# Nanobody swaps against a bacterial TIGR03067 domain-containing protein

Target sequence: MMRGLIGGSLLPVLLAACSTTREVFPPLAGHWLPQSAVLGGQDFPVSNFDGAALNLTTESYEFAGDWGTYVLLDWDGSGGMDIHGVHGPNAGRTIPAIYELDWDQLVICYQLGAGDRPEGFESPAGSQVLLVRYSRGL

Starting nanobody, numbered sequentially: QVQLVEYGGGSVQAGGYLRLSCVASGSISSIKTMGWYRQAPGKERELVASIWNSGFTLYADSVKGRFTISRDNAKNTVYLQMNSLKPEDTAVYYCAAVEGILRSPDYWGQGTQVTVSS

All structures and outcomes here are computed predictions, untested by experiment.

## CDR3 and the neighboring CDR2

The binder's Asn-sized Asp106, in CDR3, grazes target Pro89; what does D106N do?

The design ranks better and becomes the reference, the best so far, against which new steps are compared. Asn106 makes the same faint contact, so contacts do not explain the gain, though shedding a negative charge may help.

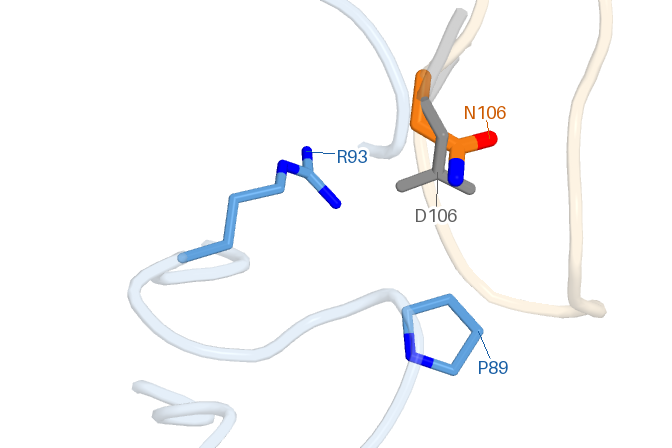
D106N near target Pro89 and Arg93, with the old side chain gray, the new one orange and target residues blue. In every panel, a dashed line is a polar contact in that particular model; the text follows the consensus of the predictions, so the two can differ.

Binder Tyr59 in CDR2 brushes target Gly126, while binder Leu102 in CDR3 rests against target Phe63 and Tyr110 and hydrogen-bonds through its backbone to Asn90. What follows from Y59H with L102R?

Predicted affinity falls sharply, and no reliable pose emerges. A charge in that aromatic pocket is plausibly costly, but the swaps cannot be separated.

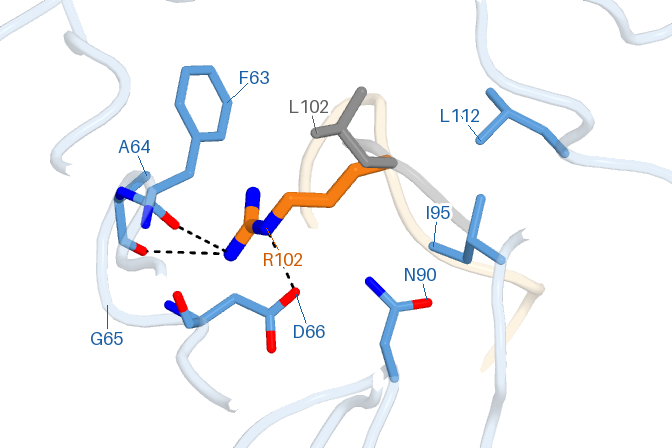
L102R with target Phe63, Asp66 and Asn90.

How does I101V fare, given that binder Ile101 lies against target Phe49 and Phe63?

It ranks about the same, and Ile101 stays. Valine reaches both rings, suggesting that a smaller hydrophobic group suffices, although binder Tyr37 loses its hydrogen bond to target Gln128.

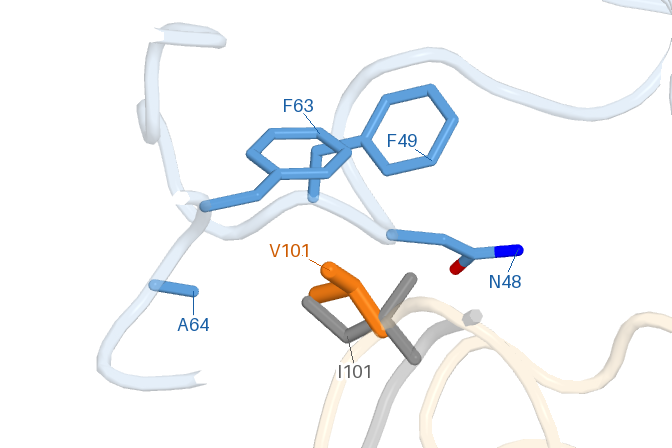
I101V beside target Phe49 and Phe63.

Binder Leu58 in CDR2 covers target Leu39 and Gly40. What if L58I accompanies I101H, at the Phe49 and Phe63 contact?

The calculation strongly disfavors the pair and cannot place the binder with confidence. Either altered branching at 58 or a polar ring at 101 could be responsible.

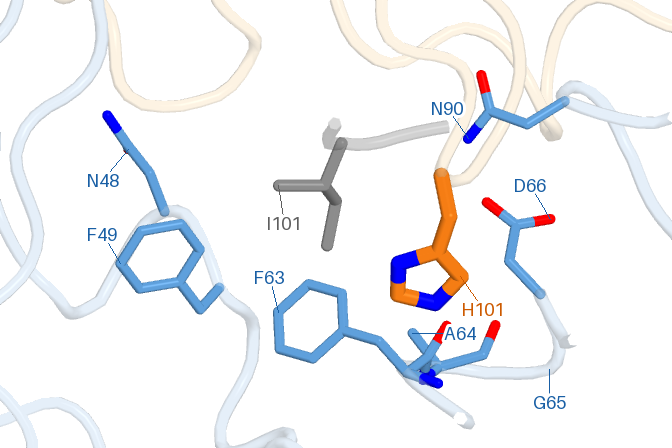
I101H, overlaid on the reference pose, near target Phe49 and Phe63.

Binder Ser104 hydrogen-bonds to target Arg93; how does S104V compare?

Predicted affinity is essentially unchanged, so the swap is dropped. Valine leans on Arg93 instead, suggesting that serine's bond is replaceable.

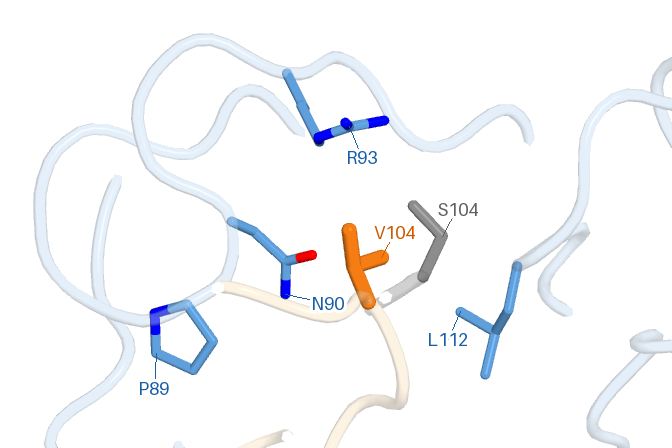
S104V with target Asn90, Arg93 and Leu112.

## Around binder positions 102 and 104

What happens when L102D alone replaces the leucine touching target Phe63 and Tyr110?

The design ranks far worse, with no dependable pose. Burying a carboxylate among aromatic rings would probably cost hydration and sacrifice hydrophobic contact.

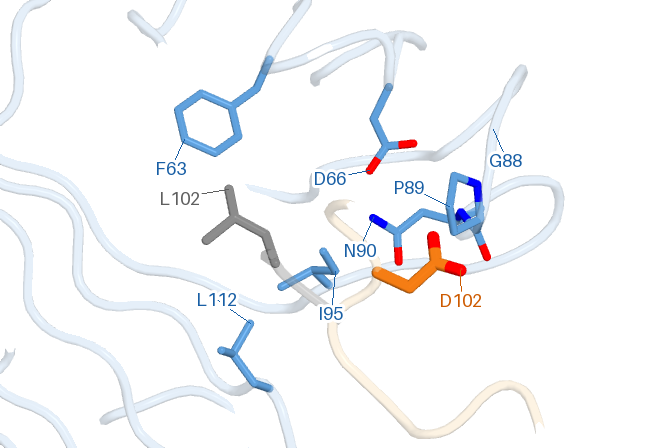
L102D, overlaid on the reference pose, near target Phe63, Asp66 and Asn90.

Y59D changes the binder residue skimming target Gly126, and S104G removes the hydroxyl bonded to target Arg93. How do they fare together?

Predicted affinity rises, and both swaps enter the reference. Asp59 still only skims Gly126, while Gly104 lightly meets target Leu112. Glycine may let the loop settle more comfortably, but this step cannot apportion credit.

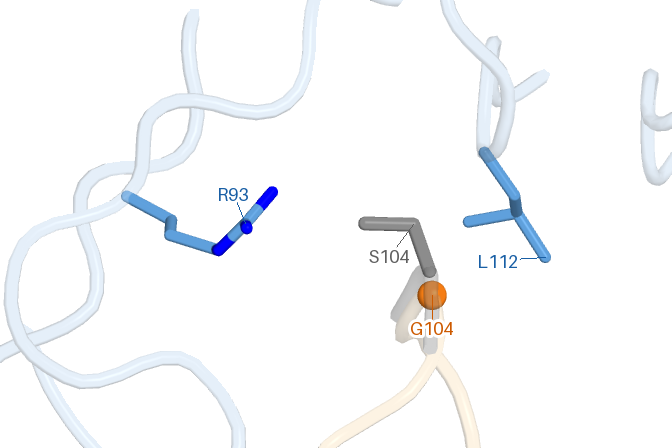
S104G near target Arg93 and Leu112.

With binder Leu102 against target Phe63 and Tyr110, and Gly104 just reaching target Leu112, what comes of L102H plus G104D?

The pair is heavily disfavored by the calculation, and its placement is uncertain. Polarity in the pocket or lost glycine flexibility could each contribute.

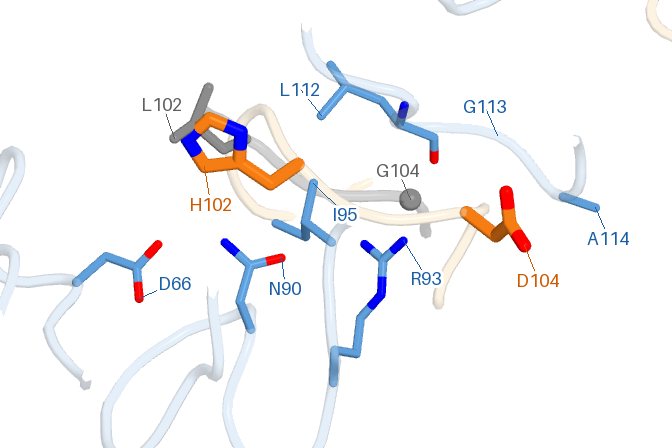
L102H and G104D among target Asp66, Asn90, Arg93 and Leu112.

What does L102Y do at the binder's contact with target Phe63, Tyr110 and Asn90?

Predicted affinity drops steeply. Tyrosine keeps those contacts, reaches target Leu130 and hydrogen-bonds to target Tyr134, but binder Trp52 loses touch with target Asn48. The bulky ring may shift the binder, outweighing its added contacts.

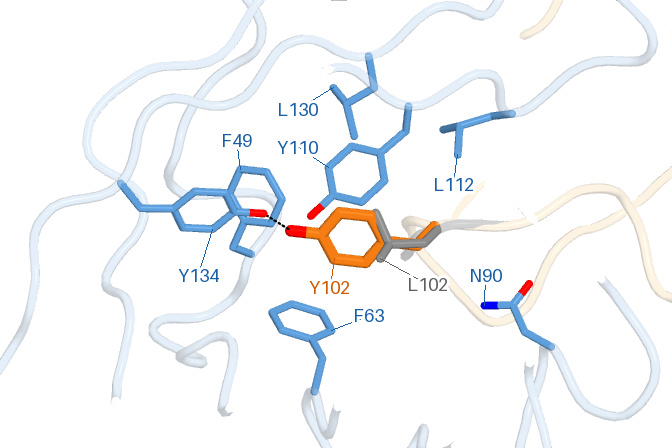
L102Y with target Phe63, Tyr110, Leu130 and Tyr134.

And L102M, at that same site beside target Phe63 and Tyr110?

It ranks worse, so leucine remains. Methionine retains the contacts and adds target Phe49 and Leu130, which leaves the decline unexplained. Perhaps its flexible chain costs more to immobilize.

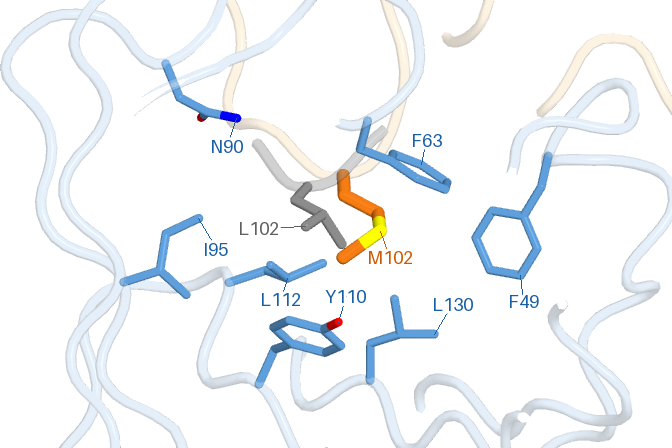
L102M with target Phe49, Phe63, Tyr110 and Leu130.

## CDR2 beside target Leu39 and Asn48

Binder Leu58 sits over target Leu39 and Gly40; what is the effect of L58F?

The variant ranks much worse and lacks a trustworthy pose. Phenylalanine is also hydrophobic, so shape is the likely problem: its ring may not fit so close to the target's backbone.

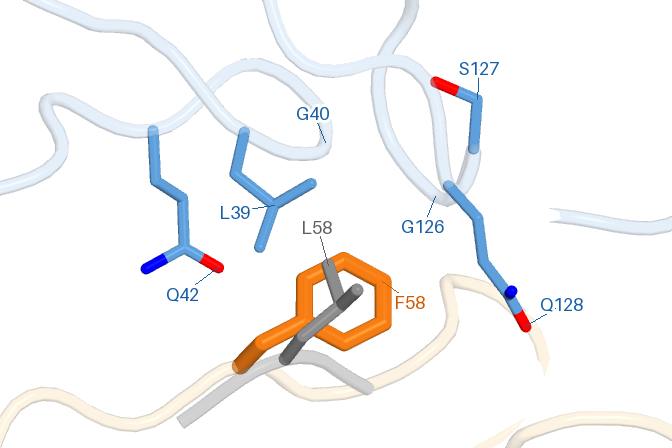
L58F near target Leu39, Gly40 and Gly126.

S54F replaces a binder serine hydrogen-bonded to target Asn48, while L102I reshapes the side chain against target Phe63 and Tyr110. What results?

Predicted affinity falls a long way, and the model finds no convincing arrangement. Phenylalanine cannot supply serine's bond, and isoleucine branches nearer the backbone; either might be the cause.

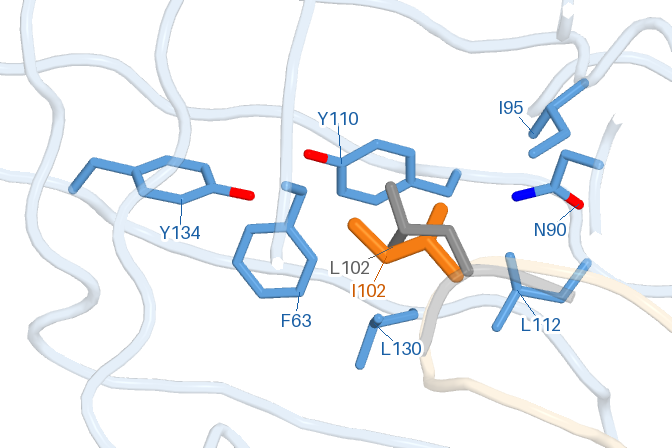
L102I with target Phe63, Tyr110 and Leu130.

## CDR3 beside target Pro89 and Arg93

Binder Arg103 touches target Pro89, Asn90 and Arg93, hydrogen-bonding to Pro89's backbone while sitting near Arg93's like charge. How does R103L rank?

It comes out about level and is not kept. Leucine contacts target Asp66, Pro89 and Asn90. Binder Asn106 closes in on Pro89, while binder Leu58 loses target Gly40. Relief from repulsion may be offset by the lost interactions.

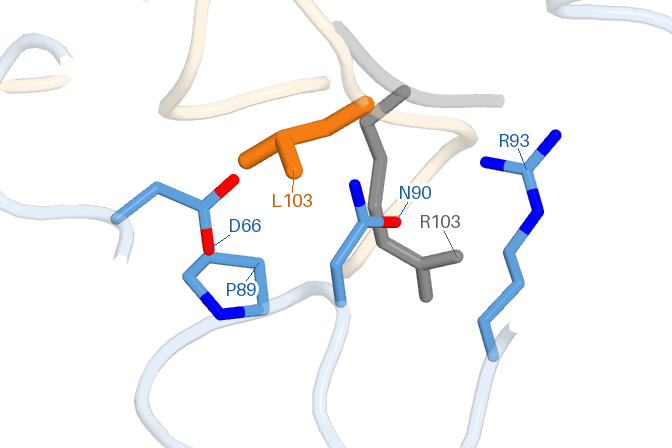
R103L with target Asp66, Pro89, Asn90 and Arg93.

Binder Gly104 has only a glancing contact with target Leu112; what does G104S do?

The calculation disfavors it, although serine hydrogen-bonds to Leu112's backbone. With Asp59 held constant, this step shows that glycine itself contributes, probably through backbone freedom that serine and valine lack. Gly104 stays.

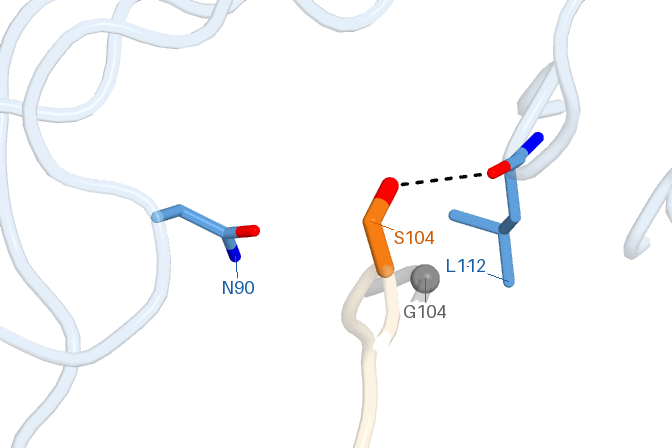
G104S near target Asn90 and Leu112.

What about R103S, at the binder arginine lying along target Pro89, Asn90 and Arg93?

Predicted affinity rises greatly, making this the reference. Ser103 touches just Pro89, and binder Asn106 now nestles against that proline and hydrogen-bonds to its backbone. Leucine also removed the charge without an overall gain, so serine's small size or polarity likely matters, perhaps by making room for Asn106.

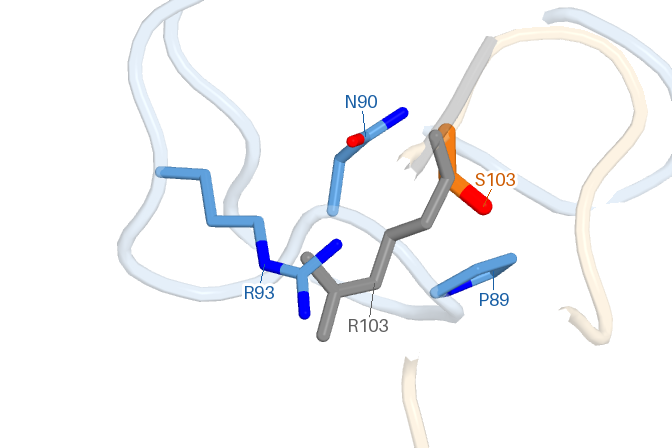
R103S with target Pro89, Asn90 and Arg93.

Binder Thr57 in CDR2 makes a backbone hydrogen bond to target Gln42, and binder Asn106 grips target Pro89. How does T57I with N106F turn out?

It ranks far worse, and neither swap is kept. Ile57 preserves its bond, while Phe106 touches Pro89 without bonding. Backbone hydrogen bonds also vanish from binder Leu102 to target Asn90, and from binder Gly104 and Pro105 to target Arg93. This suggests that the ring displaces CDR3, though neither swap is tested alone.

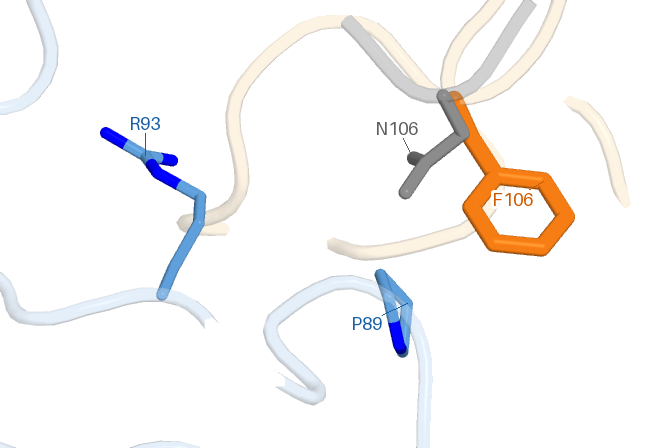
N106F near target Pro89 and Arg93.

## What the predictions favor

The best design carries Y59D, R103S, G104 in place of serine (S104G) and D106N. It ranks far better than the start and has a confidently predicted interface.

Final sequence: QVQLVEYGGGSVQAGGYLRLSCVASGSISSIKTMGWYRQAPGKERELVASIWNSGFTLDADSVKGRFTISRDNAKNTVYLQMNSLKPEDTAVYYCAAVEGILSGPNYWGQGTQVTVSS

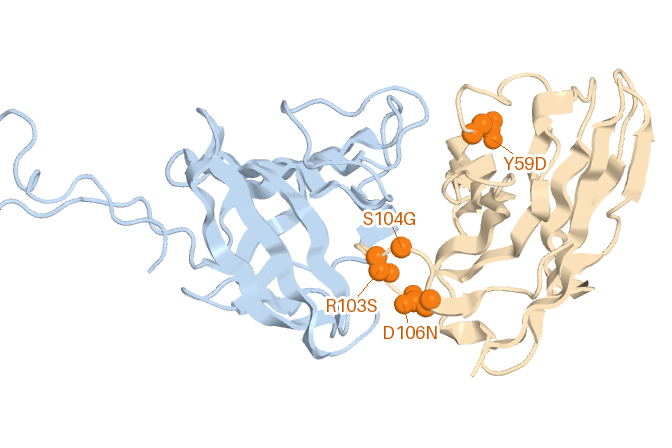
The final complex, with the target pale blue, the binder pale orange and side chains that differ from the start as orange spheres.

The predictions favor compact aliphatic side chains against the target's aromatic patch: leucine at binder position 102 for Phe63 and Tyr110, and isoleucine or valine at 101 for Phe49 and Phe63. Beside target Pro89 and Arg93, they favor a small, uncharged serine at 103, glycine at 104 and a hydrogen-bonding asparagine at 106.

In CDR2, binder Leu58 suits target Leu39 and Gly40, while Trp52 and Phe56 cover target Leu39 and Phe44. Polar links run from binder Lys32 to target Asp50, Tyr37 to Gln128, Ser54 to Asn48 and Thr57 to Gln42. Most of these residues are never varied alone, and Asp59's own contribution remains uncertain.

The calculations argue against a negative charge or a longer or bulkier side chain at 102, phenylalanine at 58, and arginine at 103 beside target Arg93. Extra contacts alone do not raise predicted affinity; fit appears to matter more.